# Editing a minibinder against the Der KH-like domain

The target is the KH-like domain of the GTPase Der from Campylobacter lari. Its binding site combines a strand, the loop leading into it and a neighbouring helical surface.

Target sequence: QKIPTAKLNALVEEATRAHPLPHDYGKLVKIYYAVQYDLAPPKIALIMNRPKALHFSYKRYLQNQIRKQFNFEGVPLIIVSRKKG

Starting minibinder, 71 residues: GEIIRYDEDGNIKEIERKYKDFSYMINYDKNGKIKGYEANDKEELALTQFYTLKAMKKYLKENLDFDLKDQ

The two are predicted to dock like this:
């Protein structure tokens, strides 16, 4: 399944509004956008200013939100964080 | 290394096994039943969720060259 990019980004925006990103040593951590770049298994990239600052528990949170809205039952789901640029 | 995380009631919520470049996790519900599995790739900055131990074992072997033995 391919998640339309607009729907994926709407989901990420709502998820970060509901559960704000933590600061990294007082520095802002921001997800600029998300894109699904593979289908089998589905792989989602979060394009960020500080990708190493994103703890796996936040990736888990986003995966859970994705699984609530889109059916990936029984399929591994991969979230990666990448620096913009 | 191994980290055991507990919920508010003292039940095991998560067991994490940590290695140099990755970790894997087993997640539990309040009744002690396994909810799922995860692998955190610290080099690729990737978290993968799995429904079965078999799926996680395959992933770890294929992507991290790690042979998870259940002894």
């Amino acid at each position: 399944q391919k998640i339309p990019t607009a729907k994926l980004n709407a989901l990420v925006e709502e998820a970060t509004r509901a559960h704000p990103l933590p600061h990294d040593y007082g520095k802002l951590v921001k997800i600029y956008y998300a894109v699904q770049y593979d289908l089998a298994p589905p792989k989602i990239a979060l394009i960020m200013n500080r990708p190493k600052a994103l703890h796996f528990s936040y990736k888990r949170y986003l995966q859970n939100q994705i699984r609530k809205q889109f059916n990936f039952e029984g399929v591994p789901l991969i979230i990666v964080s990448r620096k913009k640029g | 290394g191994e980290i055991i995380r507990y919920d508010e009631d003292g039940n095991i919520k998560e067991i994490e096994r940590k290695y140099k470049d990755f970790s894997y996790m087993i997640n539990y519900d309040k009744n002690g039943k396994i909810k799922g599995y995860e692998a955190n790739d610290k080099e690729e900055l990737a978290l993968t969720q799995f429904y079965t131990l078999k799926a996680m074992k395959k992933y770890l072997k294929e992507n991290l060259d790690f042979d998870l033995k259940d002894q």

At the start, binder Leu45, Leu47 and Gln49 pair backbone to backbone with target Ser81, Ile79 and Leu77. Binder Glu14 and Glu38 form salt bridges with target Arg60, while binder Glu16, Met25 and Asn40 lie against target Phe56.

All structures and outcomes here are computed predictions, untested by experiment. Each round edits the running best, initially the starting design, and only winning edits carry forward.

## Round 1

Are p.Asn27Arg, p.Glu38Arg and p.Glu44Lys together positive, negative or null for affinity?

Result: Strongly negative, by prediction. Binder Glu38 originally pairs with target Arg60, which binder Asn27 grazes, and binder Glu44 skims target Val80 and Ser81. The variant cannot be placed reliably, but arginines beside Arg60 plausibly turn attraction into repulsion.

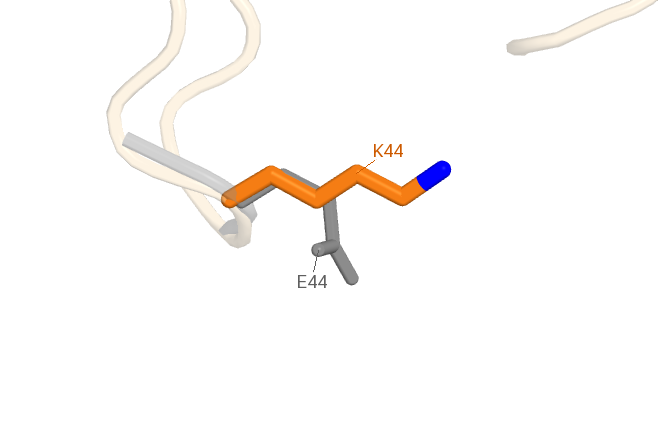
The p.Glu44Lys edit is overlaid on the earlier pose, old side chain gray and new orange, with no target residue (otherwise blue) near enough to draw. In every panel, a dashed line is a polar contact in that particular model; the text counts only contacts that most of the models share.

## Round 2

What do p.Asn27His and p.Leu45Val mean for target engagement?

Result: Much weaker engagement is predicted. Binder Leu45 rests against target Pro51 and Lys52, which the shorter valine may struggle to reach. No dependable complex emerges, however, and the histidine near target Arg60 could also contribute.

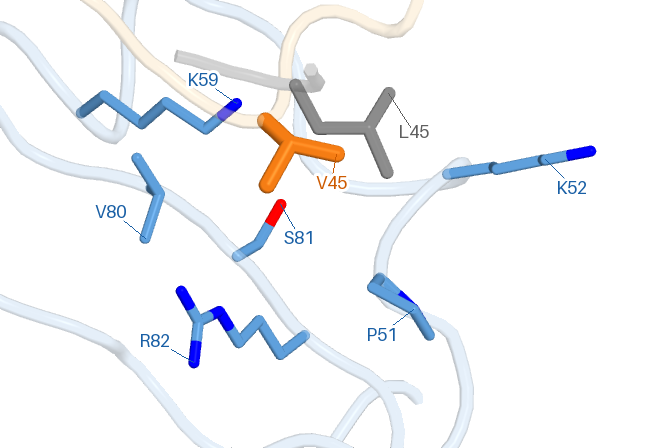
The p.Leu45Val edit is overlaid on the earlier pose beside target Pro51, Lys52 and Ser81.

## Round 3

If built, would a variant with p.Ala46Phe and p.Thr48Ile beat the running best at binding?

Result: Probably not; it is predicted to fall far short. Binder Ala46 and Thr48 originally touch target Val80 and Ile78, respectively. Extra bulk might crowd the paired strands, though there is no trustworthy pose to confirm this.

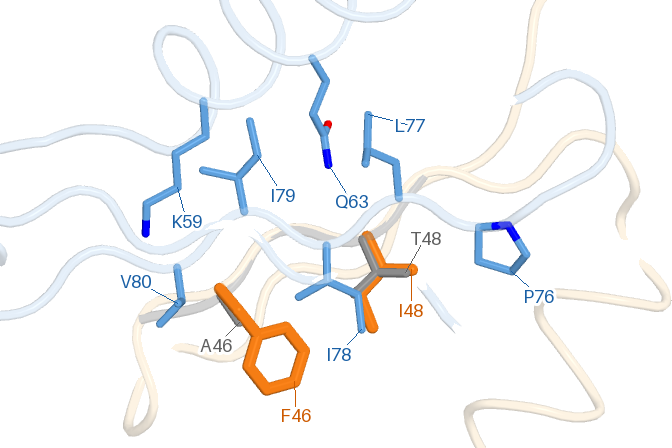
Edits p.Ala46Phe and p.Thr48Ile appear with target Ile78, Ile79 and Val80.

## Round 4

In brief, how do p.Leu45Asn, p.Gln49Phe and p.Tyr51Val affect binding?

Result: Very negatively, in the model. Beforehand, binder Gln49 hydrogen-bonds to target Gln63 and Arg67, and binder Tyr51 also bonds to that arginine. Their replacements lack polar groups, while asparagine removes leucine's hydrophobic surface. Any of these losses could matter, and the variant's placement is uncertain.

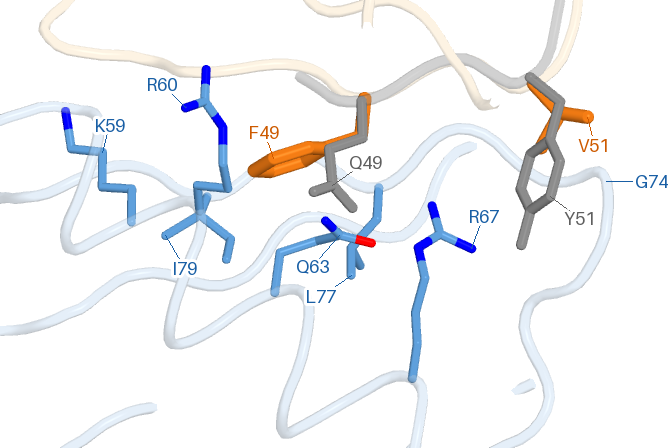
Edits p.Gln49Phe and p.Tyr51Val appear with target Gln63, Arg67 and Gly74.

## Round 5

With p.Glu38Gln, p.Glu44Arg and p.Ala46Met, is binding stronger or weaker?

Result: Weaker, as computed. Binder Gln38 hydrogen-bonds to target Arg60 in place of the salt bridge. Binder Met46 reaches target Ile78 as well as Val80, and binder position 44 remains peripheral. Losing the charge pair may outweigh the added packing.

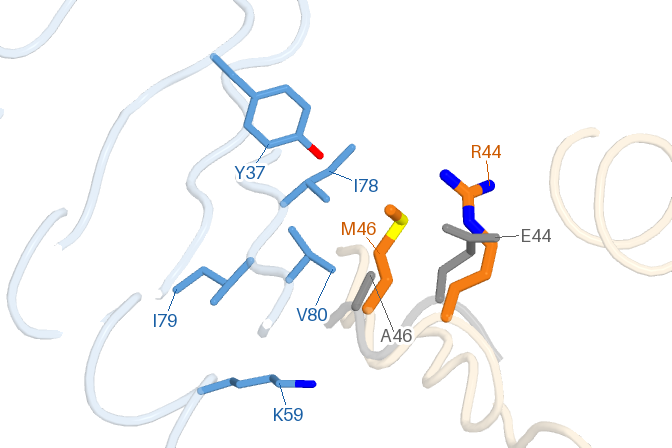
Edits p.Ala46Met and p.Glu44Arg appear with target Tyr37, Ile78 and Val80.

## Round 6

How do p.Ala46Leu, p.Gln49Arg and p.Phe50Tyr alter the interaction with the target?

Result: The predicted interaction is greatly diminished. Binder Gln49 bonds to target Arg67, so an arginine there could be repelled, while leucine could crowd target Val80. Binder Phe50 has no persistent contact at this stage. Without a reliable pose, the cause stays open.

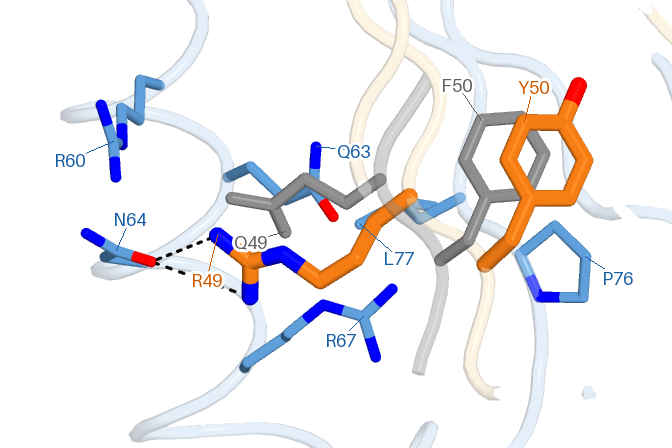
Edits p.Gln49Arg and p.Phe50Tyr appear with target Gln63, Arg67 and Pro76.

## Round 7

Do p.Asn40Met and p.Phe50Trp rate as positive, negative or null for affinity?

Result: Negative, by prediction. Binder Met40 touches target Phe56 as asparagine does, and binder Trp50 reaches target Pro76, but binder Glu16 loses its packing against Phe56. The larger side chains may trade contacts without improving the fit.

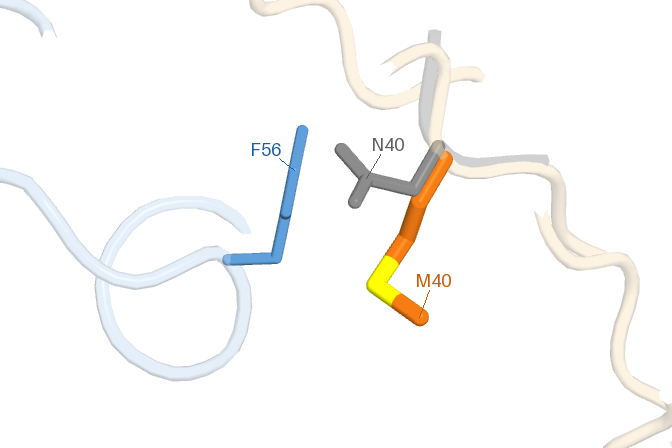
The p.Asn40Met edit appears beside target Phe56.

## Round 8

What follows for target engagement from p.Met25Phe and p.Tyr51Pro?

Result: Stronger engagement is predicted, and both edits carry forward. Binder Phe25 keeps methionine's contact with target Phe56, now between aromatic rings. Binder Pro51 gives up tyrosine's contacts with target Arg67 and Glu73, keeps Gly74 and gains Pro76. Binder Glu16 again loses its packing. Aromatic contact, proline's rigidity or both could explain the gain.

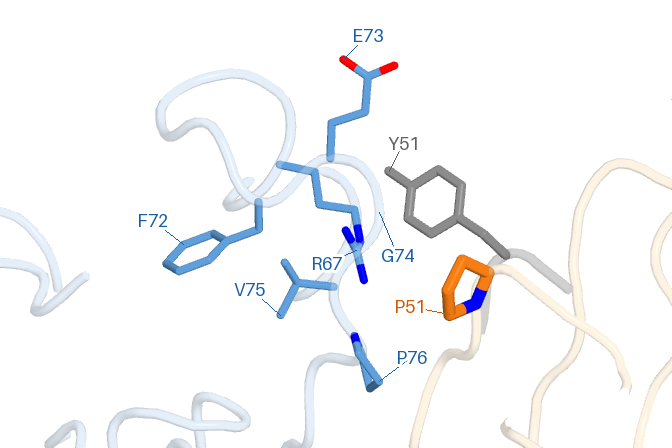
The p.Tyr51Pro edit appears with target Arg67, Gly74 and Pro76.

## Round 9

Would a variant carrying p.Ala46Gly and p.Leu47Ala bind better than the running best?

Result: Probably not; modelled binding is far poorer. Binder Leu47 lies against target Lys59, Arg60 and Gln63, and binder Ala46 against target Val80. Trimming both probably removes central packing, and glycine may loosen the strand. No convincing bound arrangement remains.

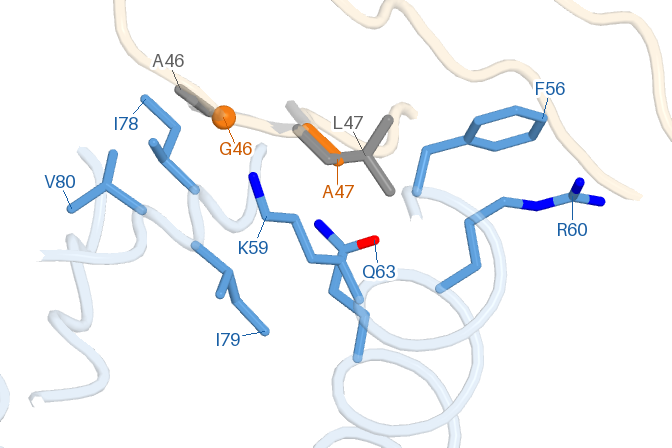
Edits p.Leu47Ala and p.Ala46Gly appear with target Lys59, Arg60, Gln63 and Val80.

## Round 10

What, briefly, is the effect of p.Asn40Ile and p.Glu44Trp on binding?

Result: Sharply negative, as computed. In the running best, binder Glu44 now has a salt bridge and a backbone hydrogen bond to target Arg82. Tryptophan keeps only the backbone bond. Since binder Ile40 preserves contact with target Phe56, the missing charge is the more evident suspect.

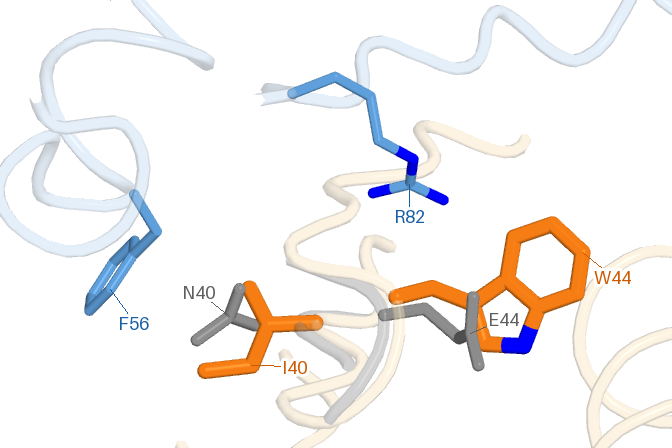
Edits p.Glu44Trp and p.Asn40Ile appear with target Phe56 and Arg82.

## Round 11

Which word fits binding after p.Asn27Leu and p.Ala55Gln: stronger or weaker?

Result: Stronger, by a large predicted margin, and both edits carry forward. Unlike alanine, Gln55 reaches from the binder's helix to hydrogen-bond with the backbone of target Gly74 and touch Pro76. Binder Leu27, like asparagine, only brushes target Arg60. Binder Pro51 gains target Val75, while binder Gln49 loses its bond to target Gln63. A better hold on the loop plausibly helps, though neither edit is tested alone.

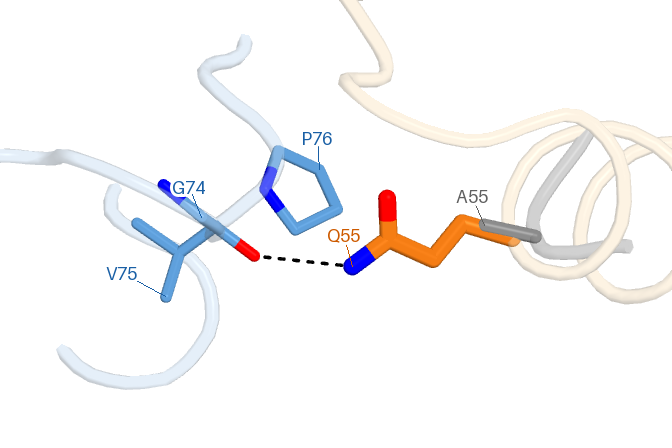
The p.Ala55Gln edit appears with target Gly74, Val75 and Pro76.

## Round 12

How does the interaction change with p.Asn40Asp, p.Thr48Val and p.Pro51Tyr?

Result: It is diminished in the model. Binder Tyr51 regains its bond to target Arg67 but leaves Pro76, and binder Leu47 exchanges packing with target Phe56 for Gln63. Binder positions 40 and 48 keep their partners. This fits a preference for proline at 51 without proving it.

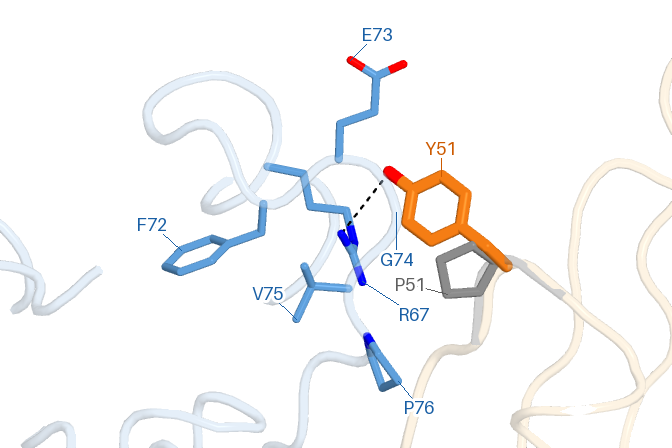
The p.Pro51Tyr edit appears with target Arg67, Glu73 and Pro76.

## Round 13

For affinity, are p.Glu38Ile and p.Glu44Gln positive, negative or null?

Result: Heavily negative, by prediction. Binder Ile38 still touches target Arg60 but cannot form a salt bridge, and binder Gln44 lets go of target Arg82. Binder Gln49 also loses a hydrogen bond to target Asn64. The arginines appear to favor acidic partners.

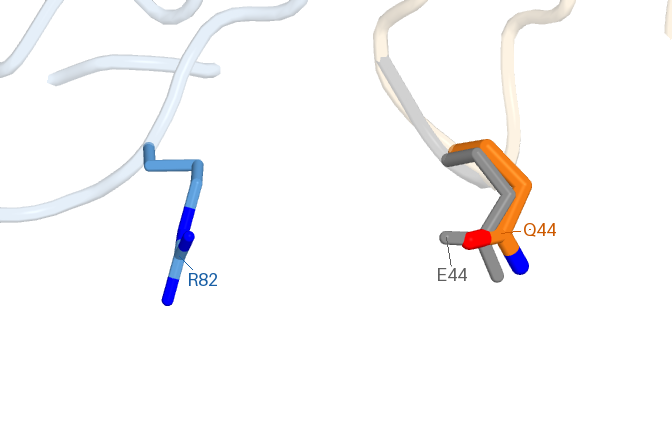
The p.Glu44Gln edit appears beside target Arg82.

## Round 14

What is the consequence of p.Glu38Asp, p.Lys42Tyr and p.Asp70Glu for engagement?

Result: Stronger engagement is expected, and all three edits carry forward. Binder Asp38 retains the salt bridge to target Arg60 without glutamate's packing. Binder Gln49 gains packing against target Arg67, while binder Asn40 leaves target Phe56. Binder positions 42 and 70 have no lasting contact before or after, so the contacts do not clearly explain the gain.

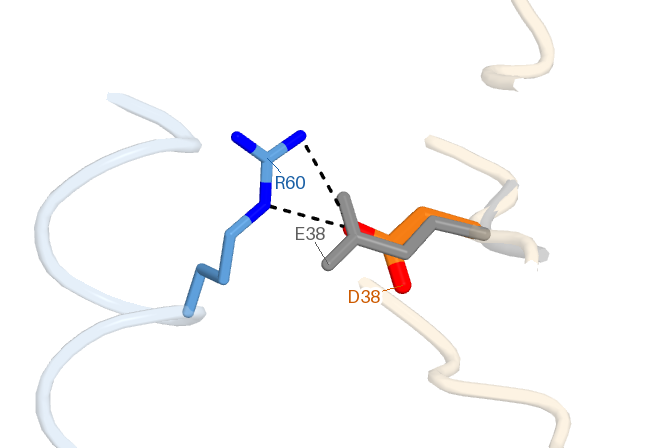
The p.Glu38Asp edit appears beside target Arg60.

## Round 15

If made, would the variant with p.Leu45Gly and p.Thr48Val outbind the running best?

Result: Probably not; it is predicted to fall short. Binder Gly45 keeps the backbone bonds to target Lys59 and Ser81 but loses leucine's contact with Pro51 and Lys52. Binder Val48 still meets target Ile78. Lost packing or added flexibility may be responsible.

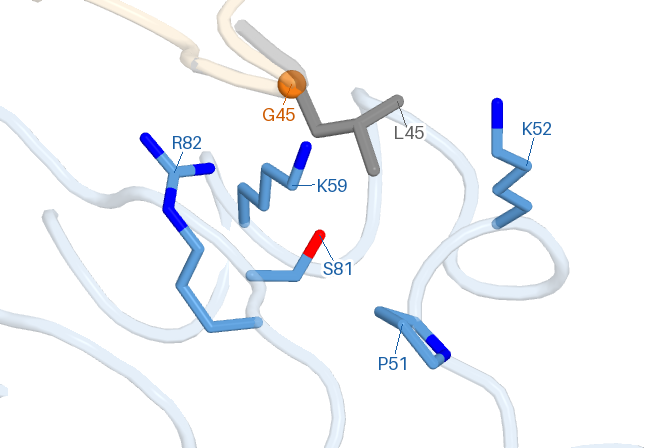
The p.Leu45Gly edit appears with target Pro51, Lys52, Lys59 and Ser81.

## Round 16

In short, what effect do p.Glu16Ile and p.Phe50Ile have on binding?

Result: A strongly negative one, as modelled. In the running best, binder Phe50 rests on target Pro76, while binder Glu16 scarcely reaches target Phe56. Aromatic rings suit proline, so removing the ring may hurt, but the variant has no dependable pose to inspect.

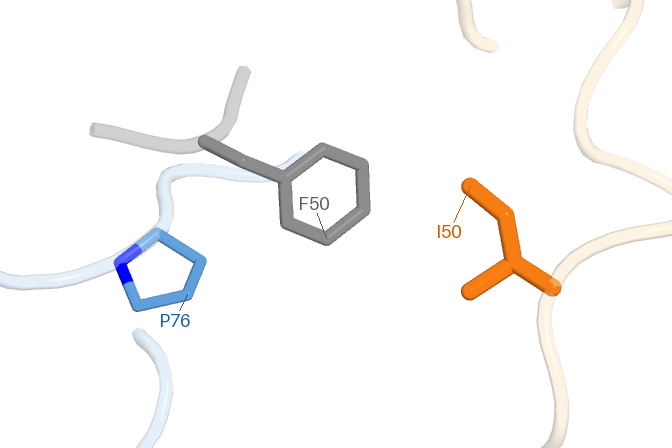
The p.Phe50Ile edit is overlaid on the earlier pose beside target Pro76.

## Round 17

Do p.Leu27Tyr and p.Gln55Lys make binding stronger or weaker?

Result: Much weaker, by prediction. Binder Tyr27 adds a hydrogen bond and packing with target Arg60, binder Lys55 keeps glutamine's contacts with target Gly74 and Pro76, and binder Leu47 gains packing with target Gln63. These contacts do not explain the decline.

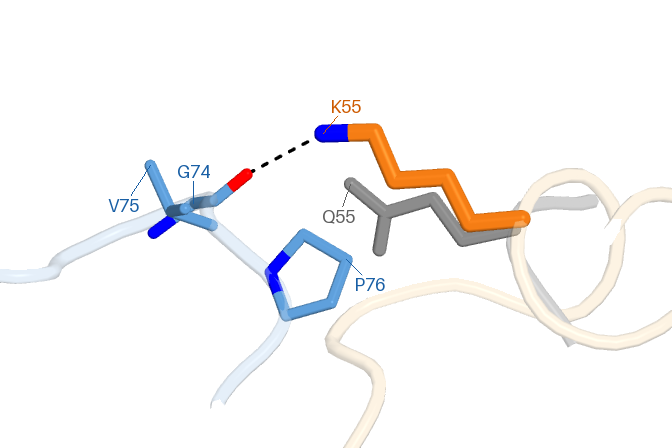
The p.Gln55Lys edit appears with target Gly74, Val75 and Pro76.

## Round 18

What happens to the interaction with p.Leu45Phe and p.Ala46Ile?

Result: The computed interaction is greatly diminished. Binder Phe45 keeps the backbone bonds and contact with target Lys52 but loses target Pro51. Binder Ile46 touches target Val80, as alanine does. The bulkier pair may fit this surface less well.

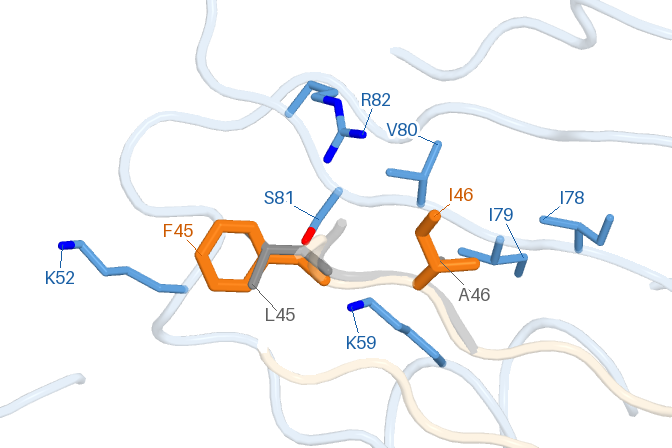
Edits p.Leu45Phe and p.Ala46Ile appear with target Lys52, Val80 and Ser81.

## The overall best

The round 14 design is the overall best, predicted to bind far better than the start. It carries p.Met25Phe, p.Asn27Leu, p.Glu38Asp, p.Lys42Tyr, p.Tyr51Pro, p.Ala55Gln and p.Asp70Glu.

Final sequence: GEIIRYDEDGNIKEIERKYKDFSYFILYDKNGKIKGYDANDYEELALTQFPTLKQMKKYLKENLDFDLKEQ

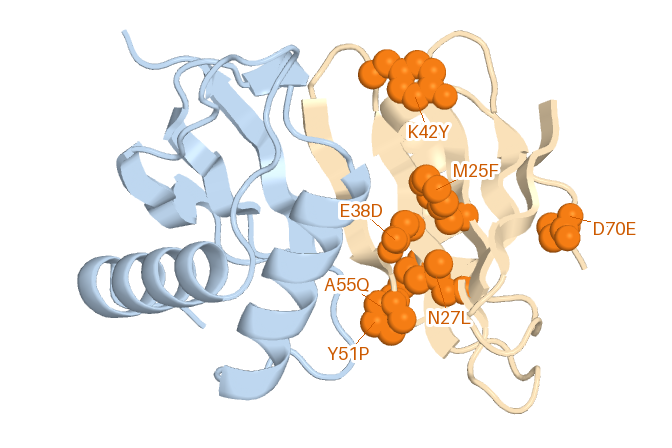
The final complex shows the target in pale blue and the binder in pale orange, with side chains changed from the start as orange spheres.

## What this target wants

Every round combines edits, so preferences at single positions are inferences. The predictions favor a binder strand paired with target Leu77, Ile79 and Ser81. Along it, binder Leu45 covers target Pro51 and Lys52, binder Leu47 meets target Phe56, Lys59 and Arg60, and binder Gln49 hydrogen-bonds to target Asn64 and Arg67. The binder's compact Ala46 and Thr48 suit target Val80 and Ile78.

Around that strand, the predictions favor acids facing the target's arginines: binder Glu14 and Asp38 for Arg60, and binder Glu44 for Arg82. They also favor aromatic binder Phe25 against target Phe56, leucine at binder position 27, and binder Phe50, Pro51 and Gln55 supplying rings and a hydrogen bond to the target loop from Gly74 to Pro76.

The predictions disfavor removing the binder's negative charges at 38 and 44, replacing its strand leucines or Gln49, and adding bulk at 46. An extra contact alone is no assurance of better predicted binding.